How do you grip a surface that is both greasy and positively charged? This site on a TfoX N-terminal domain-containing protein from Alphaproteobacteria mixes methionines and phenylalanines with arginines and lysines, so a binder has to cover the nonpolar patches while accommodating the charges beside them. Ours is a helical minibinder of 68 residues. Every structure here is computed, and every effect on binding is inferred from those models, not measured.

Target: MSDLMETVLIERTRELIPDDNVEQKKMFGSTCFMVNGNMLICASKRGLMARVGKDQEAEALSKPHATPCRPAGRPMPGFIRVEPEGIESDKDLKSWVDLARNYVCALPPKQAKPRKSKSGKARP

Starting binder: NEEEETIEAIRELFIDLGIGFALFEWKKEGIVKEVEDEKKKRKLLEENYEEMREKMKDFREQLNYYLN

A model of the two together, with the target as the first chain:
């Protein structure tokens, strides 16, 4: 995948994320989309890494060109790698974005920020 | 409760470290593949060069024998 194709992938992915509180950050050569400080999707020359959560992992792995993330051969539940072939169409890319959003947007905010005087830890 | 907050902070740290390590490893895999591809290309070029050198050497030896 060329630098141009990676740039296009990043732009395609950004357009498919409707959330107002999305932040992009660069991590180890990947562009990572964060929702309330939680990783949603990372895009790179090697394709996509999506956080879909443990409960959606079996569904995610049934899709073509998807493999589990196994850093150092160890399981990393809820994180899926998608080869470029699996995100060629906007329909396929959108399905990955939607699957990741279904999990990540329900997570508590994770922000390294000074909260107002009220505690930012909403347990209930 | 302060203990629960500490446990959650530790869990979040491990998730973040795991993400960072997975992304680092993903980048490293890409670099390793690029290096291996380049190494294969250089090996093929070297083999072609050595083949051409041997043909040229053989030709020069034949020519010297004929002329002397």
């Amino acid at each position: 995948m060329s630098d141009l194709m990676e740039t296009v992938l990043i732009e395609r992915t950004r357009e498919l994320i409707p959330d107002d509180n999305v932040e992009q950050k660069k991590m180890f050569g990947s562009t990572c989309f964060m929702v309330n400080g939680n990783m949603l999707i990372c895009a790179s020359k090697r394709g996509l890494m999506a956080r879909v959560g443990k409960d959606q992992e079996a569904e995610a792995l049934s899709k073509p060109h998807a493999t589990p993330c196994r850093p150092a051969g160890r399981p990393m539940p809820g994180f899926i790698r998608v080869e470029p072939e699996g995100i060629e169409s906007d329909k396929d890319l959108k399905s990955w974005v939607d699957l990741a959003r279904n999990y990540v947007c329900a997570l508590p905010p994770k922000q390294a920020k000074p909260r107002k005087s009220k505690s930012g830890k909403a347990r209930p | 409760n302060e203990e629960e907050e500490t446990i959650e902070a530790i869990r979040e740290l491990f998730i973040d470290l795991g993400i960072g390590f997975a992304l680092f490893e993903w980048k490293k895999e890409g670099i390793v593949k690029e290096v291996e591809d380049e190494k294969k290309k250089r090996k093929l070029l070297e083999e072609n060069y050595e083949e051409m050198r041997e043909k040229m050497k053989d030709f020069r030896e034949q020519l010297n024998y004929y002329l002397n």

Each variant is compared with the parent, the best design so far. Mutations are always in the binder.

Are L23I and K27I together likely to make the binder stickier? Prediction: yes, likely stickier. Both sit on helix 1. I23 keeps the leucine's target partners, M27, F28, C42 and M49, while position 27 goes from a lysine against the target's F28 to an isoleucine against S30. The binder's W26 also gains a backbone hydrogen bond with the target's R46. A different shape at 23 or one less positive charge could each help. Both mutations carry forward into the new parent.

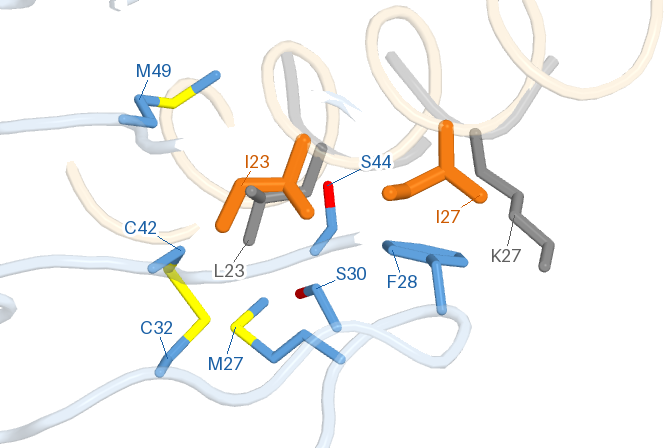
L23I and K27I near the target's M27, F28, S30, C42 and M49, with old side chains gray, new ones orange and target residues blue. The close-ups each come from a single predicted structure, whose polar contacts are dashed; a bond that most other predictions lack is treated as absent in the text.

Is this binder improved by N1G and I23L? Prediction: it appears not; binding worsens sharply. Residue 1 has no lasting target contact in either form, and L23 meets the same four residues as I23. The binder's A22 picks up the target's M49, while its I27 loses S30. These small changes hardly explain the drop. Isoleucine may fit better at 23, but N1G cannot be ruled out.

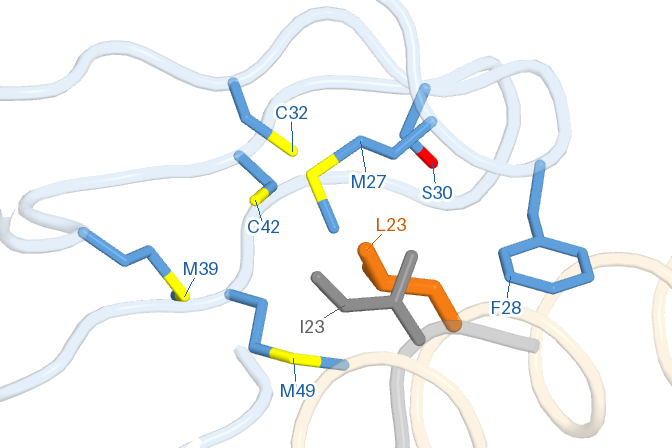
I23L beside the target's M27, F28, C42 and M49.

Quick check on G20N with I27K: gain, loss, or wash? Prediction: loss. The glycine only grazes the target's M27 and F28, whereas asparagine rests against M27. K27 gives up the target's S30 and merely brushes F28, and the backbone hydrogen bond from the binder's W26 to R46 disappears. Restoring a positive charge near a basic surface is a plausible cause, though crowding at 20 could contribute.

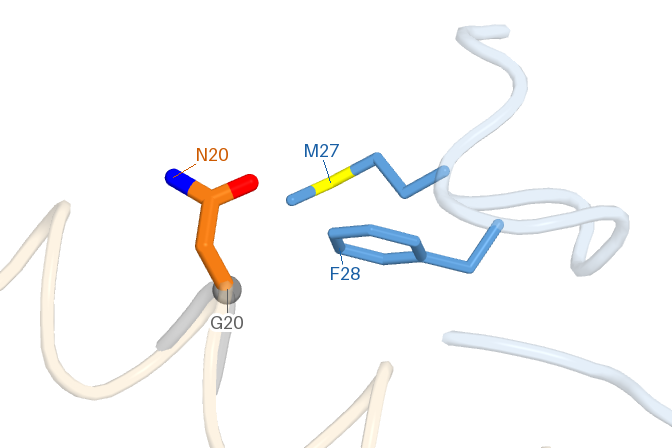
G20N next to the target's M27 and F28.

Are E8Q and E29K likely to tighten the grip? Prediction: no, likely far weaker. The model no longer places the binder reliably. In the parent, E8 has no stable contact, but E29 forms salt bridges with the target's R46 and R81. Lysine would turn that attraction into repulsion, making it the stronger suspect.

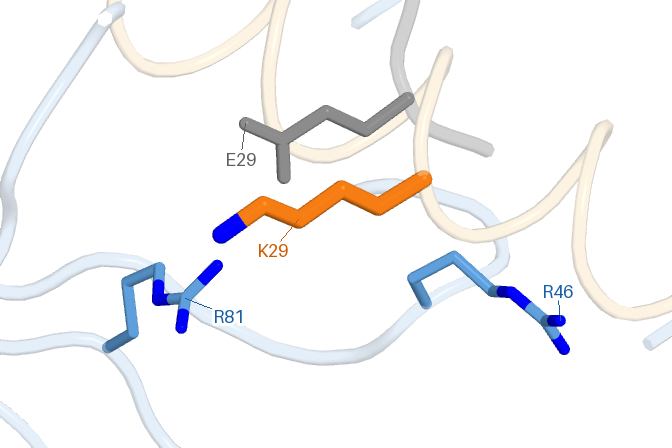
E29K with the target's R46 and R81.

Does E8K improve the binder? Prediction: it appears not; little changes. The new lysine just skims the target's Q111. This charge reversal is probably tolerated because position 8 lies at the fringe of the interface, with no salt bridge to lose.

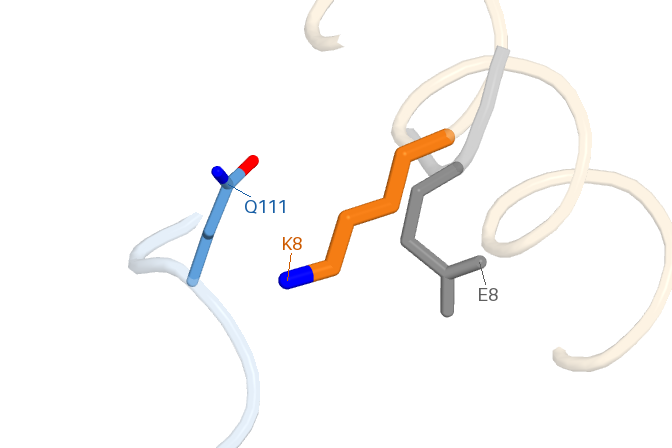
E8K near the target's Q111.

D16E with W26I: gain, loss, or wash? Prediction: a large loss. No dependable binding arrangement emerges. The parent's D16 pairs with the target's K110, and its W26 lies against C42, S44, R46, G47, L48, M49 and R81. Glutamate keeps the charge at 16, while isoleucine cannot cover the area of a tryptophan's rings. W26I looks the likelier cause, although neither mutation is tested alone.

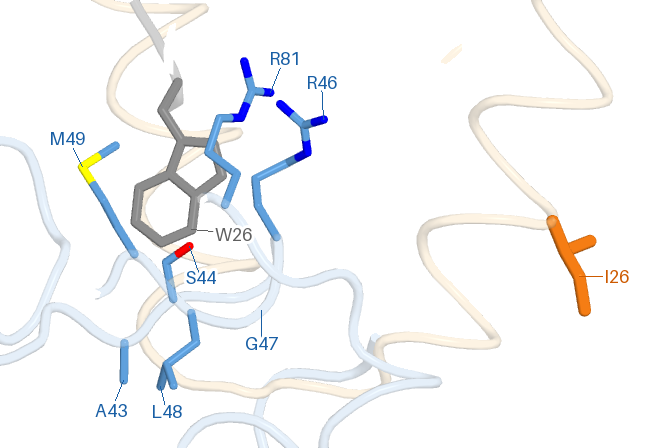
W26I, laid onto the parent's pose, among the target's S44, R46, G47, L48, M49 and R81.

Are E5V and E25D likely to make the binder stickier? Prediction: no, likely less sticky. Position 5 stays clear of the target. D25, like the glutamate before it, touches the target's P71 and hydrogen-bonds to the backbone of A72, while the binder's I19 slips off M76. The contacts offer little explanation, but valine and aspartate both favor helices less than glutamate does, which might unsettle helix 1.

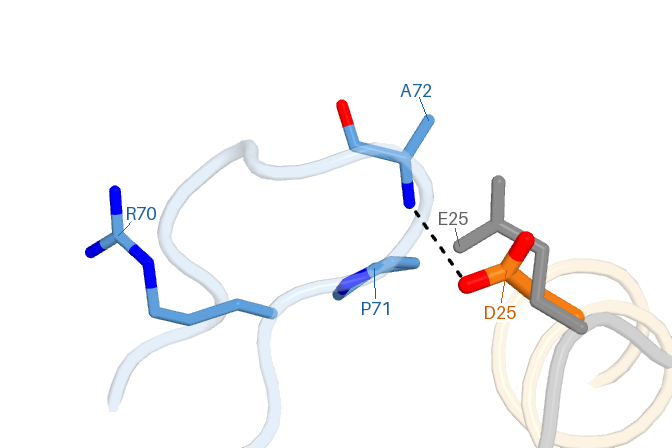
E25D beside the target's P71 and A72.

Is the binder improved by I19T? Prediction: it appears not; binding worsens. Isoleucine nestles against the target's M76 and F79, whereas threonine contacts M39 instead. Threonine keeps the branched shape but is smaller and carries a hydroxyl, probably a poor trade on such an oily patch.

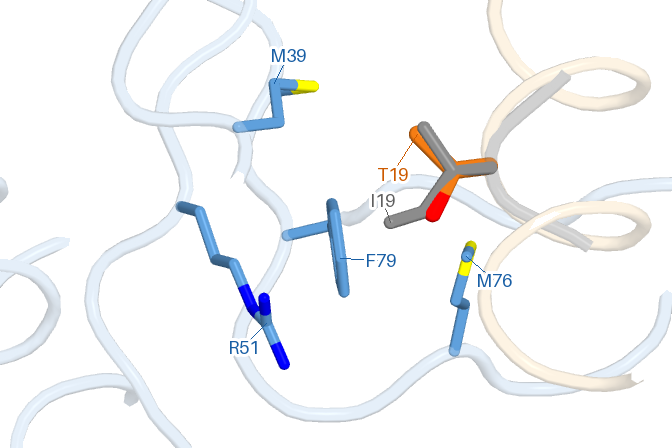
I19T with the target's M39, M76 and F79.

And I27H: gain, loss, or wash? Prediction: loss. Histidine leaves the target's S30 to lean on F28 and hydrogen-bond with its backbone. Meanwhile, the binder's E29 loses its salt bridge to the target's R46, so the new bond may cost more than it earns. With lysine also appearing in a weaker variant, position 27 seems to prefer a nonpolar side chain.

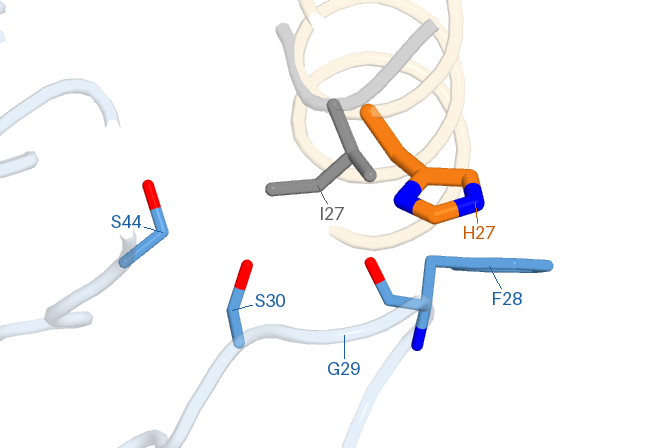
I27H near the target's F28, G29 and S30.

Is F21G likely to strengthen binding? Prediction: no, likely much weaker. The binder's position on the target becomes uncertain. F21 normally rests on the target's P71, a favorable pairing of aromatic and proline rings. Glycine removes that contact and makes the helix more flexible, and either effect could matter.

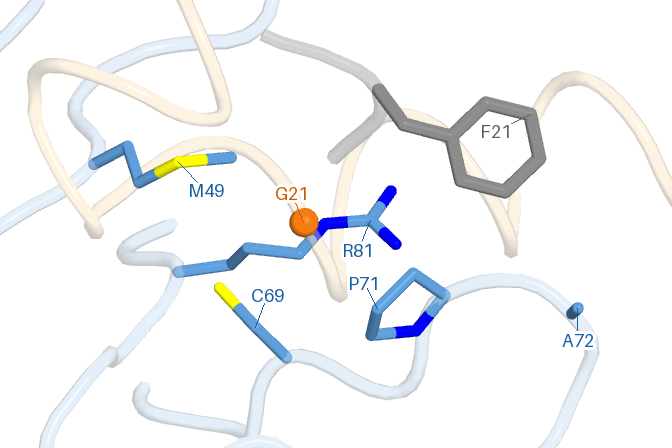
F21G, laid onto the parent's pose, near the target's P71 and A72.

Does G18K make a better binder? Prediction: it appears not; binding stays about level. Lysine, like glycine, makes only glancing contact with the target's M76, so its long chain presumably finds room in solvent. The binder's I19 loses M76 here too, suggesting that this contact is dispensable.

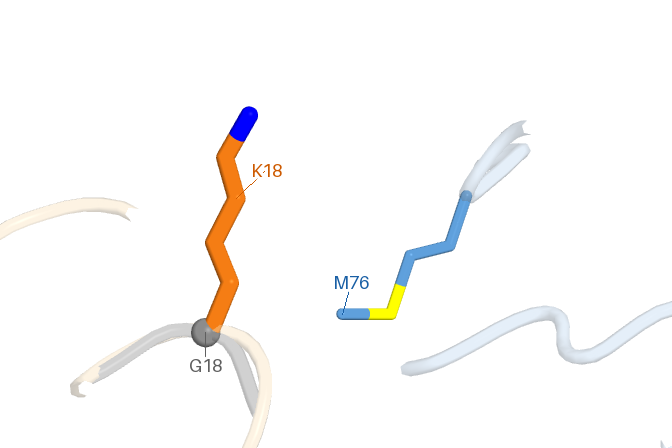
G18K beside the target's M76.

E8Q on its own: gain, loss, or wash? Prediction: wash. Neither side chain holds a contact with the target. This points to E29K as the cause of the earlier drop, when the two mutations came together.

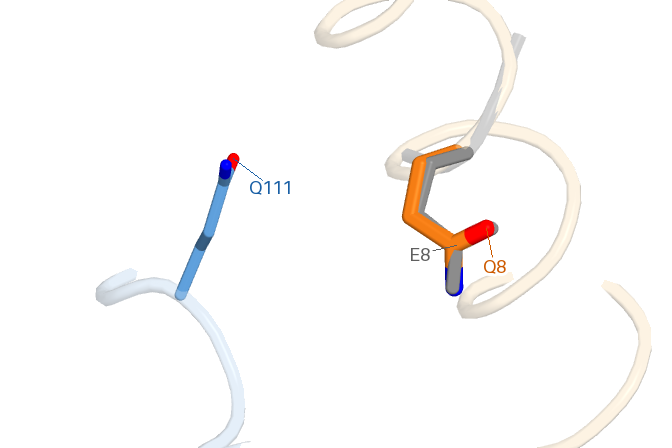
E8Q near the target's Q111.

Are A22T and F24Y likely to add stickiness? Prediction: no, likely far less sticky. The model cannot settle on a bound position. In the parent, A22 tucks against the target's P71 and M76, and F24 meets F28. Both mutations add a hydroxyl at a nonpolar contact, and threonine may be too bulky for the alanine's space. Their effects cannot be separated.

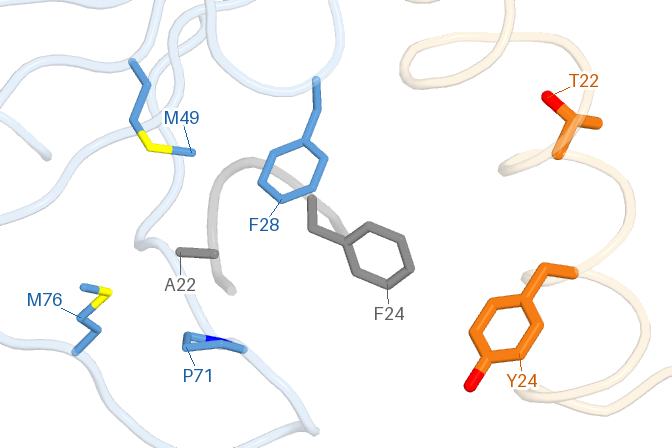
A22T and F24Y, laid onto the parent's pose, with the target's F28, M49, P71 and M76.

Is the binder improved by G18A? Prediction: it appears not; essentially nothing changes. Alanine only brushes the target's M76, and the binder's I19 again lets go of that methionine. Alanine usually steadies a helix better than glycine, but no benefit shows here.

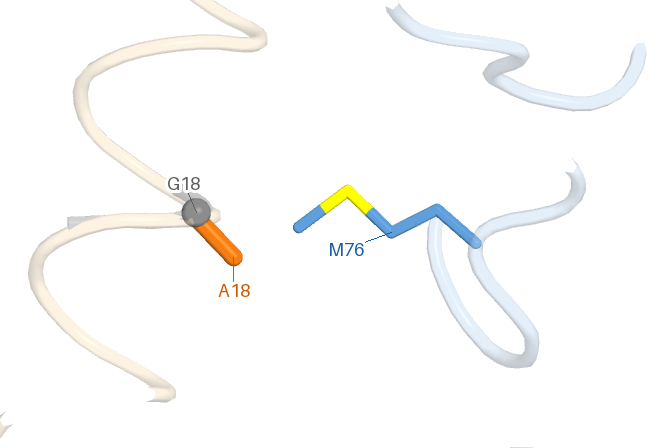
G18A beside the target's M76.

Quick check on E12D with E29R: gain, loss, or wash? Prediction: a heavy loss. The binder shifts on the target. D12 settles against the target's K110, which E12 only skirted, but R29 loses the salt bridges to R46 and R81 and merely grazes R70. E12D may play a part, yet the result echoes E29K: those arginines seem to need an acidic partner.

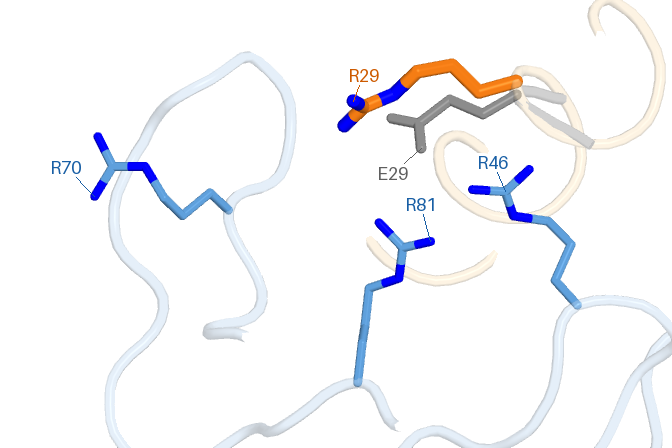
E29R with the target's R46, R70 and R81.

Is Q62D likely to make the binder stickier? Prediction: yes, likely much stickier. On helix 2, the glutamine has no persistent target contact, while aspartate forms salt bridges with the target's K113, R115 and K116. The binder's I27 and E51 also gain contacts with the target's F28, E51 through a hydrogen bond to its backbone. Anchoring helix 2 to the basic cluster apparently outweighs a new, unfavorable approach of the binder's K33 to the target's R46. Q62D is kept.

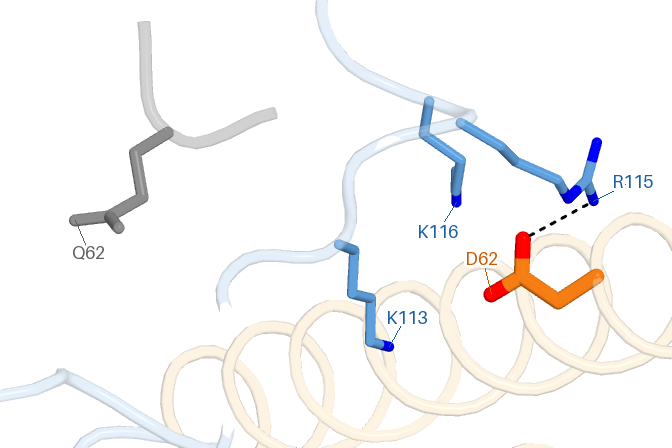
Q62D with the target's K113, R115 and K116, the old binder laid onto the new pose.

This variant is the best overall. It carries L23I, K27I and Q62D, has a confidently modelled interface, and is predicted to bind far better than the start.

Final binder: NEEEETIEAIRELFIDLGIGFAIFEWIKEGIVKEVEDEKKKRKLLEENYEEMREKMKDFREDLNYYLN

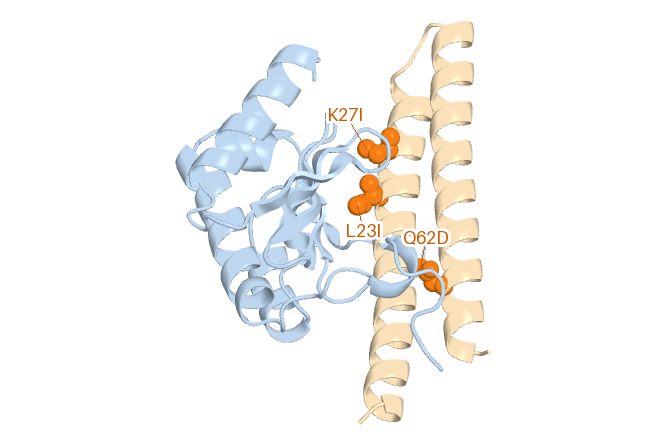
The final complex, with the target pale blue, the binder pale orange and the side chains that differ from the start as orange spheres.

So what does this target want? The predictions favor a largely nonpolar face on binder helix 1: I19 against the target's M39 and F79, an aromatic F21 on P71, a small A22 beside it, and the broad W26 reaching from C42 to R81. Binder residues I23, F24 and I27 gather around the target's F28, with the two isoleucines supported best as a pair.

Around that core, the models favor acids facing the target's positive charges: binder D16 for K110, E29 for R46 and R81, and, on helix 2, D62 for K113, R115 and K116, with D58 also reaching K116. Binder positions 8 and 18 tolerate the substitutions tried. The predictions argue against a positive charge at 29, polar replacements at 19 or 27, and stripping the aromatic rings from 21 or, less certainly, 26.